The target is a DUF4136 domain-containing protein from a Cyclobacteriaceae bacterium.

Target sequence: MNYKYPLADEKLRSLLMLCLATLLFSCMSQTPHYNYADGNANQYFVTAFSLQYVPVKPEESSTGMYSGGEPAEIQLTQKQFNDLRQLFEKAISATSSHITDRVKMSGQVTRTTTSDTVMIILQPNAPEQIALESALKGLLGK

Starting nanobody, numbered sequentially along the chain: QVQLVESGGGLVQVGGSLRLSCVVSGSDFDFAEVGWYRQAPGKRREMVADISFLGHTDYAGSVKGRFTISRDNAKKTSYLQMNNVKPEDTGVYYCRLNSYRPYWGQGTQVTVSS

The two are predicted to dock like this:
């Protein structure tokens, strides 16, 4: 039998490289994306890198007259994202503020990862809704 | 219009203390990151401390344990408490307000003398 090549070392390196790659990929893919829809269905999209405002246009409104204003987008710093994430997660965990159906002035929060999507509806004027809307608008300079 | 006015700079002896203030006029303070930066002659401007809009702080390693950043949203003011100052703390200190865009103050000079 010839010299055994140290297969364990090569397999270990391959496993370590695979583990590192999957850890890096998992960290990136496990960073949640958030969406907030306000009472008029204007939408805010939040990623680790950006905050985007997508307003309702008149042709999309029920009356044909409503406009949510101008679209906007900013880049987020890591600290800005972490603060927004904290506000979104407080809203998701605040079950006493959740309602089952959208009503006038309610807000809808969606959290998306690669593995699941969570959706909740905040009752109008919940502290969590006020905080989240104020931060989203303030960051966009609205 | 957003304006930042720094104050509290001056001459301080090694081992002494100073408190810098950054008063913000305008509507952005409550949701902004606030940062304190410094620039020594011939060097790049460097971060000293920052505080998120929810109050989470971070510090440069050279000042950790000696400097404390804080904010008072009711007064639209950030403070930098500088304790046990060293000669290398000498420089112009700038307040930065970051929200949908960055804003900078004019700077306040800190000079540490032996």
């Amino acid at each position: 039998m010839n010299y055994k090549y140290p297969l364990a070392d090569e397999k270990l390196r391959s496993l370590l490289m695979l583990c590192l790659a999957t850890l890096l990929f998992s960290c990136m893919s496990q960073t949640p994306h958030y969406n907030y829809a306000d009472g008029n269905a204007n939408q805010y999209f939040v990623t680790a890198f950006s905050l985007q405002y997508v307003p309702v246009k008149p042709e999309e409104s029920s009356t044909g007259m409503y406009s949510g204003g101008e679209p906007a987008e900013i880049q987020l710093t890591q600290k800005q994202f972490n603060d927004l994430r904290q506000l979104f997660e407080k809203a998701i965990s605040a079950t006493s503020s959740h309602i089952t159906d959208r009503v006038k002035m309610s807000g809808q929060v969606t959290r998306t990862t690669t593995s699941d999507t969570v959706m909740i509806i905040l009752q109008p004027n919940a502290p969590e809704q006020i905080a989240l809307e104020s931060a989203l608008k303030g960051l966009l300079g609205k | 219009q957003v304006q930042l006015v720094e104050s509290g700079g001056g001459l301080v002896q090694v081992g002494g203390s100073l408190r810098l203030s950054c008063v913000v006029s305008g509507s952005d303070f409550d949701f902004a990151e606030v940062g304190w930066y410094r620039q020594a002659p011939g060097k790049r401007r460097e971060m000293v401390a920052d505080i998120s809009f929810l109050g989470h702080t971070d510090y440069a390693g050279s000042v950790k344990g000696r400097f404390t950043i804080s904010r008072d949203n009711a007064k639209k003011t950030s403070y930098l408490q500088m304790n046990n100052v060293k000669p290398e703390d000498t420089g112009v200190y700038y307040c930065r307000l970051n929200s949908y865009r960055p804003y900078w103050g004019q700077g306040t000079q800190v000079t540490v003398s032996s």

Every binding effect below is a prediction drawn from computed structures, with nothing measured.

## Variant 1

Problem: What happens to binding of the target when the binder carries F31L?

Solution: Binding is predicted to deteriorate. In CDR1, F31 rests against the target's helical residues S134, A135 and G138. With leucine, the complex cannot be modelled reliably, so lost ring packing is only a possible cause. The starting design remains the running best.

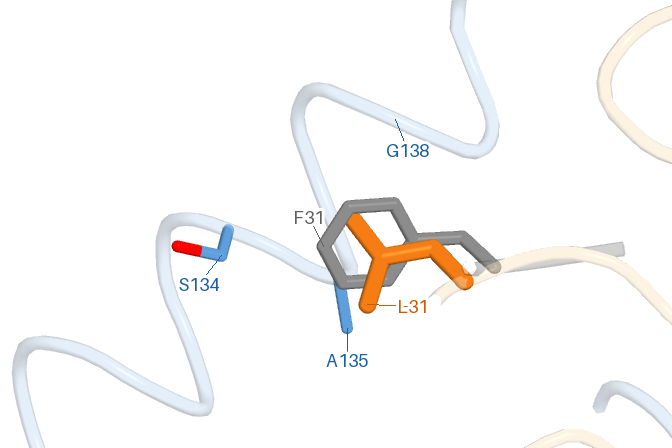
F31L, with the old side chain gray, the new one orange, and target residues S134, A135 and G138 blue. Here and below, any dashes link polar atoms that lie close in one sampled model; the discussion ignores those that don't recur across predictions.

## Variant 2

Problem: Could D28N/S99I give the binder a tighter hold on the target?

Solution: Yes, a tighter hold is predicted. In CDR1, D28 has no stable contact, while the uncharged N28 grazes target G138. In CDR3, I99 keeps serine's backbone hydrogen bond to target Q80. Binder H56 also gains a hydrogen bond to target Q86. Neither change can be credited alone, and both enter the running best.

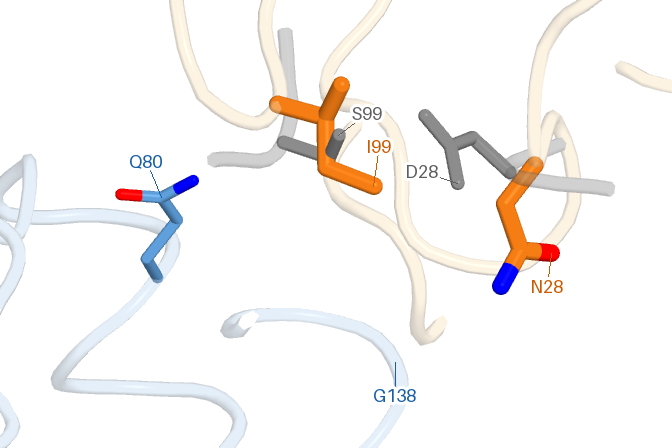
D28N/S99I with target Q80 and G138.

## Variant 3

Problem: Is N98Y positive, negative, or null for affinity?

Solution: Positive, by prediction. In CDR3, N98 only brushes target T77 and Q80, whereas tyrosine packs against both. Its broad ring may fill spare room and settle the loop, since binder I99 and Y100 gain packing against target L139 and I74, respectively. N98Y is carried forward.

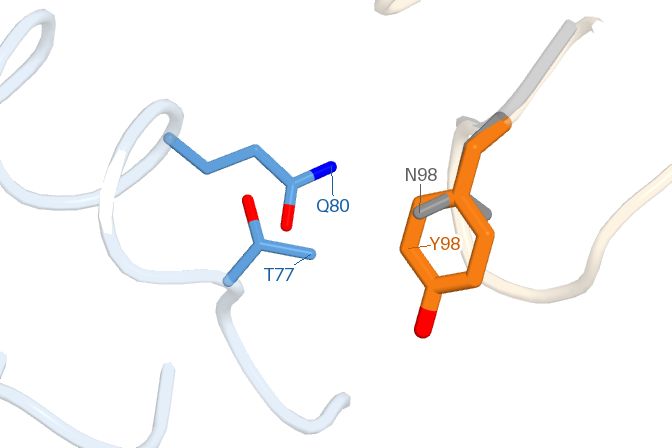
N98Y with target T77 and Q80.

## Variant 4

Problem: What happens to binding when the binder carries L54F/Y98R?

Solution: Predicted binding deteriorates sharply. In CDR2, L54 lies against target D83, Q86 and L87, while binder Y98 covers target T77 and Q80. The variant enlarges one side chain and makes the other charged, but yields no dependable structure to show which matters. Both changes are dropped.

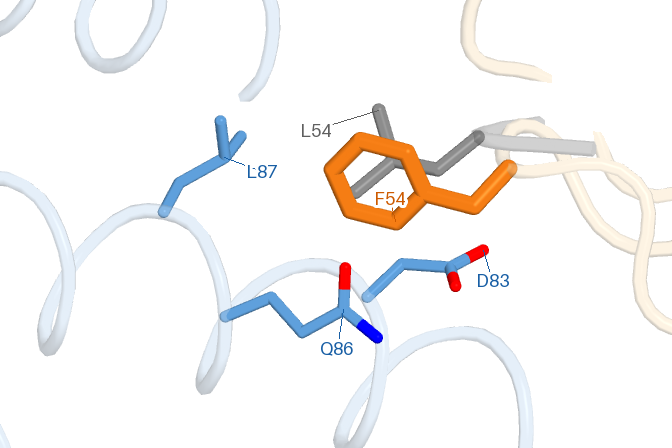
L54F with target D83, Q86 and L87.

## Variant 5

Problem: Could Y100R give the binder a tighter hold?

Solution: Yes, a much tighter hold is expected. In the running best, Y100 of CDR3 packs against target I74. Arginine keeps that contact, adds target L140, and hydrogen-bonds to the backbone of target G138 and L139. These residues end a helix, where exposed carbonyl oxygens plausibly suit a positively charged donor. Binder F53 also gains contact with target L87. Y100R joins the running best.

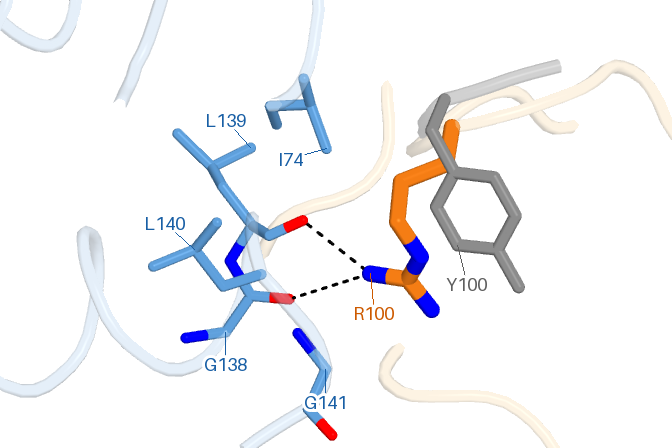
Y100R with target I74, G138, L139, L140 and G141.

## Variant 6

Problem: How does S52D/L54F rate for affinity: positive, negative, or null?

Solution: Strongly negative, as modelled. In CDR2, S52 touches target K79 and hydrogen-bonds to target D83, which binder L54 also contacts. Aspartate at 52 could repel D83, but the variant's placement is uncertain, and L54F, shared with variant 4, could equally be responsible. The running best stands.

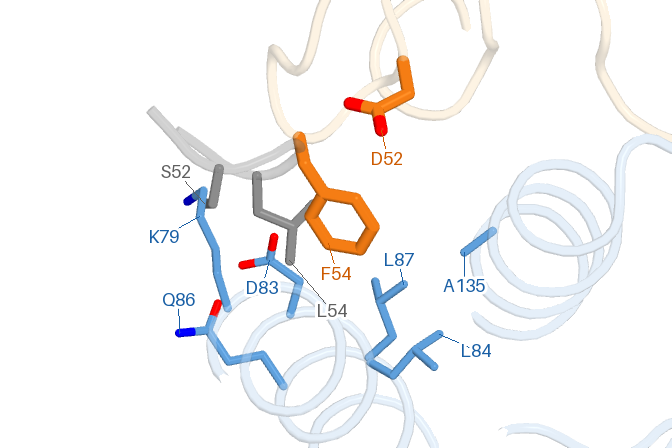
S52D/L54F with target K79, D83, L84, Q86, L87 and A135.

## Variant 7

Problem: What happens to binding when the binder carries F31W?

Solution: Binding is predicted to stay about level. Tryptophan covers the same target residues as phenylalanine, S134, A135 and G138, so the larger ring seems to find nothing extra. Binder F53 trades target L87 for L84. The running best keeps F31.

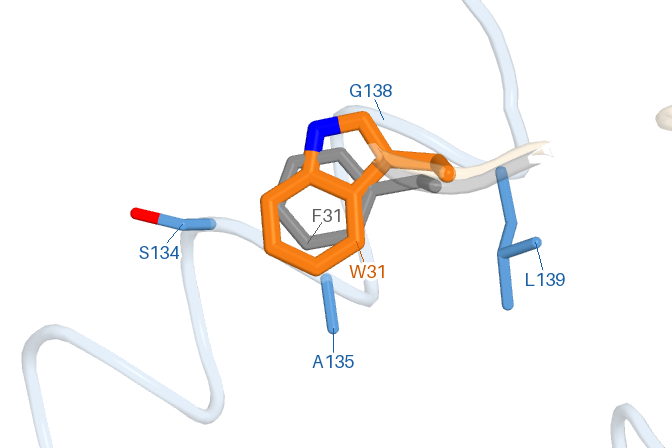
F31W with target S134, A135, G138 and L139.

## Variant 8

Problem: Could F53I tighten the binder's hold?

Solution: No, the computed hold is much looser. In CDR2, F53 spans two target helices, touching D83 and L87 on one and A135 and L139 on the other. Isoleucine keeps only the packing and backbone hydrogen bond with D83, and binder R100 loses target L140. Hydrophobicity without the ring's reach appears insufficient, and F53 stays.

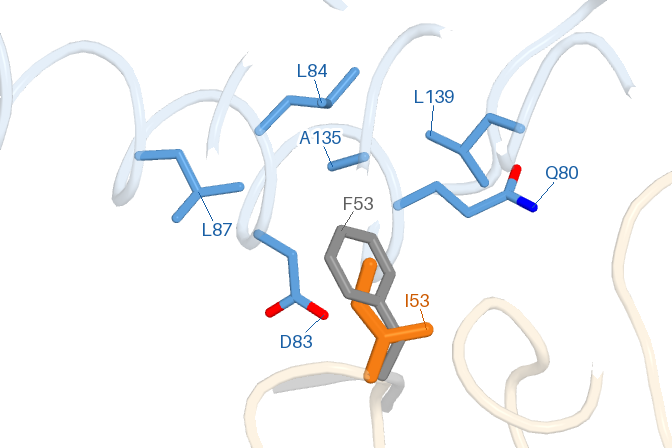
F53I with target Q80, D83, L84, L87, A135 and L139.

## Variant 9

Problem: Is D50H/R100D positive, negative, or null for affinity?

Solution: The prediction is strongly negative. D50 in CDR2 forms a salt bridge with target K79, and binder R100 donates hydrogen bonds to the target backbone at G138 and L139. Histidine lacks the negative charge, and an aspartate side chain cannot donate those bonds. Either loss could matter, though no reliable complex emerges to check. Neither change is kept.

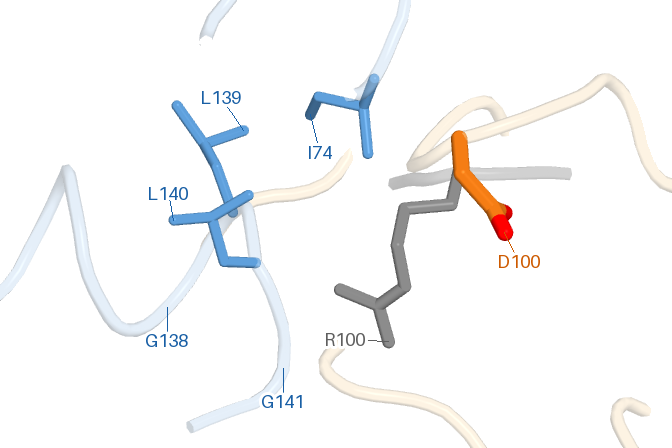
R100D with target I74, G138, L139, L140 and G141.

## Variant 10

Problem: What happens to binding with L54Y/R100L?

Solution: Modelled binding deteriorates greatly. Tyrosine adds bulk where binder L54 meets target D83, Q86 and L87, and leucine cannot reproduce arginine's side-chain hydrogen bonds to target G138 and L139. The new contacts are unresolved and the two effects cannot be separated. The running best is unchanged.

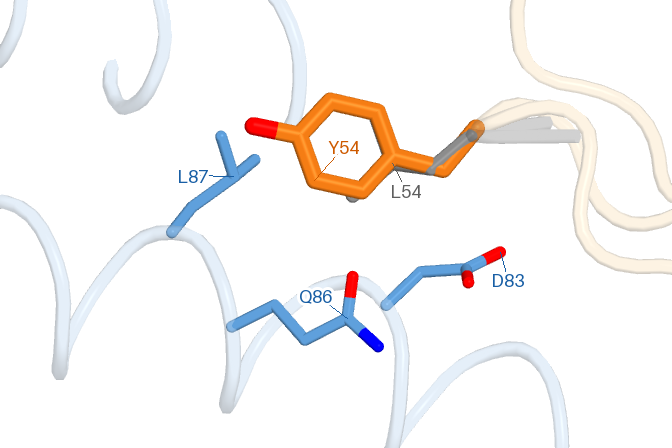
L54Y with target D83, Q86 and L87.

## Variant 11

Problem: Could L54I give the binder a tighter hold?

Solution: No, a far looser hold is predicted. Isoleucine retains leucine's contacts with target D83 and Q86 but misses L87. Binder D58 and R100 lose packing against target K79 and L140, respectively, although binder F53 gains target L84. Branching closer to the backbone may spoil the fit and shift the interface. L54 stays.

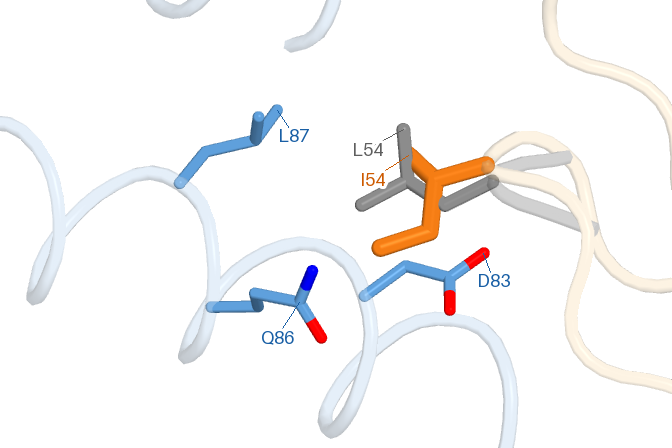
L54I with target D83, Q86 and L87.

## Variant 12

Problem: How does N28Y/F31T rate for affinity: positive, negative, or null?

Solution: Strongly negative, by prediction. Binder N28 skims target G138, and Y28 merely skims G138 and G141. Threonine at 31 keeps target G138 but gives up S134 and A135, while binder R100 loses target L140. Reduced helix coverage is a plausible cause, though neither change is isolated. Both are discarded.

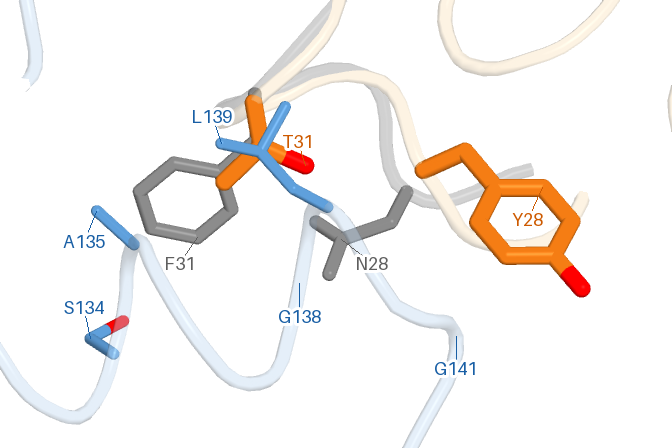
N28Y/F31T with target S134, A135, G138, L139 and G141.

## Variant 13

Problem: What happens to binding when the binder carries D50Y/F53R?

Solution: Binding is expected to deteriorate severely. D50Y removes a charge that pairs with target K79, and F53R puts a charge where the ring meets hydrophobic target residues L87, A135 and L139. Both look unfavorable, but without a trustworthy bound structure this remains inference. The running best stands.

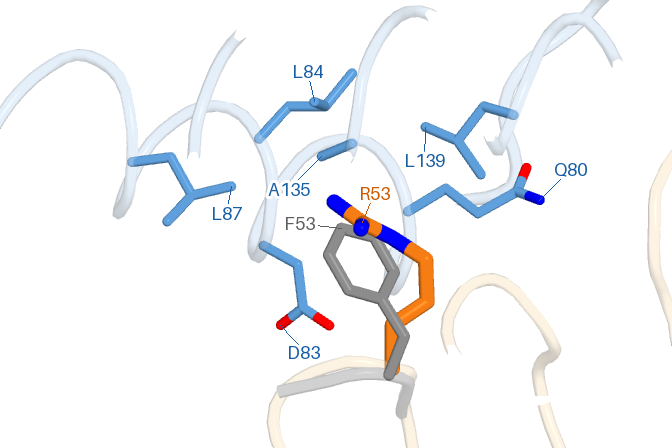
F53R, laid onto the earlier design's pose, with target Q80, D83, L84, L87, A135 and L139.

## Variant 14

Problem: Could F31L tighten the hold of the current running best?

Solution: No, the predicted hold stays similar. Leucine keeps target A135 and G138 and loses S134. The same change is unfavorable in variant 1, so the contacts acquired since may make the binder less dependent on this ring. F31 is retained.

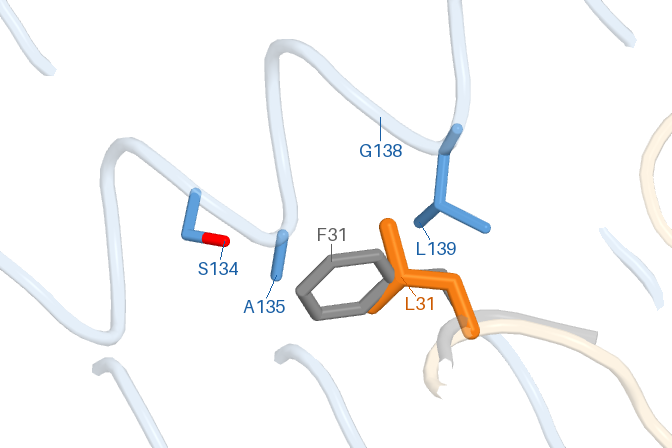
F31L with target S134, A135, G138 and L139.

## Variant 15

Problem: Is L54G positive, negative, or null for affinity?

Solution: The computed effect is strongly negative. Glycine preserves the backbone hydrogen bond to target D83 but none of leucine's packing against D83, Q86 and L87. Binder E33 and D50 also stop packing against target K79, and binder F53 loses target L87. Leucine seems to brace the surrounding interface, and it stays.

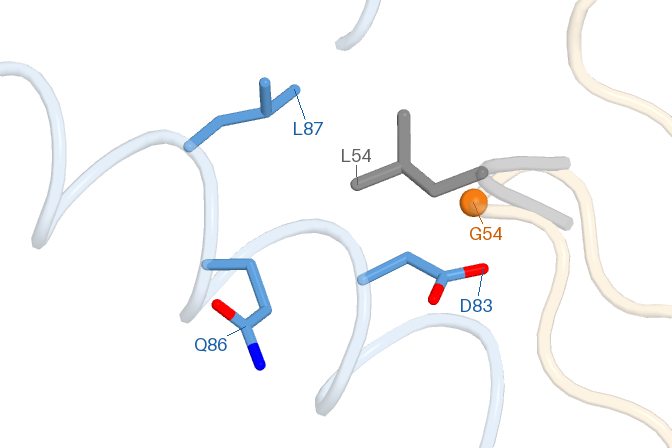
L54G with target D83, Q86 and L87.

## Variant 16

Problem: What happens to binding with L54F alone?

Solution: Predicted binding deteriorates sharply. Phenylalanine keeps leucine's contacts with target D83, Q86 and L87 and even reaches K90, so local contacts do not explain the result. Binder D58 and R100 lose packing against target K79 and L140, respectively, suggesting that the ring nudges the binder out of place. The change is dropped.

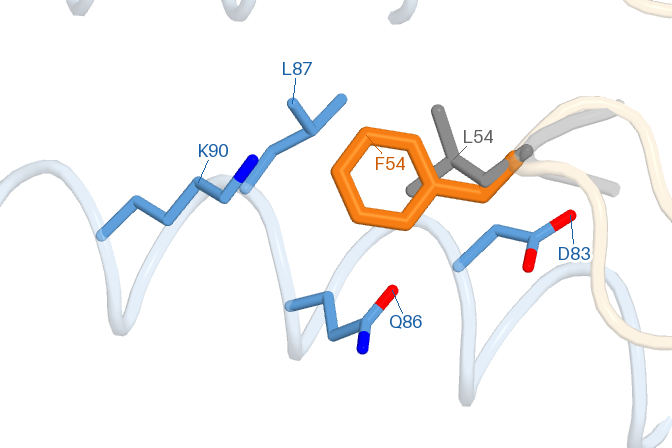
L54F with target D83, Q86, L87 and K90.

## Variant 17

Problem: Could L54Y alone give the binder a tighter hold?

Solution: No, the modelled hold is much looser. Tyrosine preserves the backbone hydrogen bond to target D83 and the packing against D83, Q86 and L87. Binder F53 gains target L84, while binder D58 loses packing against target K79. These small shifts do not readily explain so large a drop. L54 stays.

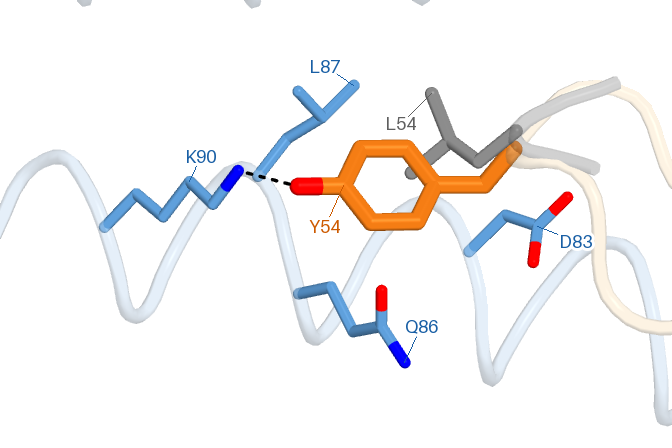
L54Y with target D83, Q86, L87 and K90.

## What the target wants

The overall best is variant 5, which carries D28N/N98Y/S99I/Y100R and is predicted to bind far better than the start, with a confidently modelled interface.

Final sequence: QVQLVESGGGLVQVGGSLRLSCVVSGSNFDFAEVGWYRQAPGKRREMVADISFLGHTDYAGSVKGRFTISRDNAKKTSYLQMNNVKPEDTGVYYCRLYIRRPYWGQGTQVTVSS

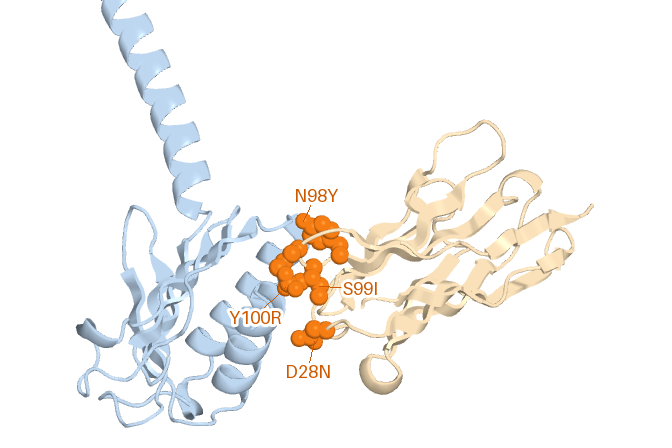
The final complex, with the target pale blue, the binder pale orange, and the side chains of D28N/N98Y/S99I/Y100R as orange spheres.

The predictions favor a CDR2 closely fitted to the target helix running from K79 to L87. Binder position 53 does better with phenylalanine, which bridges to the second helix. Position 54 prefers leucine to smaller, differently branched or aromatic replacements, apparently for its shape. Around them, acidic binder residues D50 and D58 pair with target K79, while binder E33, S52 and H56 hydrogen-bond to target T77, D83 and Q86, respectively.

In CDR3, the predictions favor tyrosine at 98 against target T77 and Q80, and especially arginine at 100 against the helix end at target G138 and L139. Binder N28 and I99 are supported only as a pair. Once these are all present, binder position 31 accepts phenylalanine, tryptophan or leucine, all sizeable hydrophobic residues.

The predictions argue most clearly against replacing binder L54 or exchanging the F53 ring for isoleucine. With less certainty, because the evidence comes from paired changes, they also disfavor placing an acid beside target D83, removing the charge of binder D50 or R100, and putting a small polar side chain at binder position 31.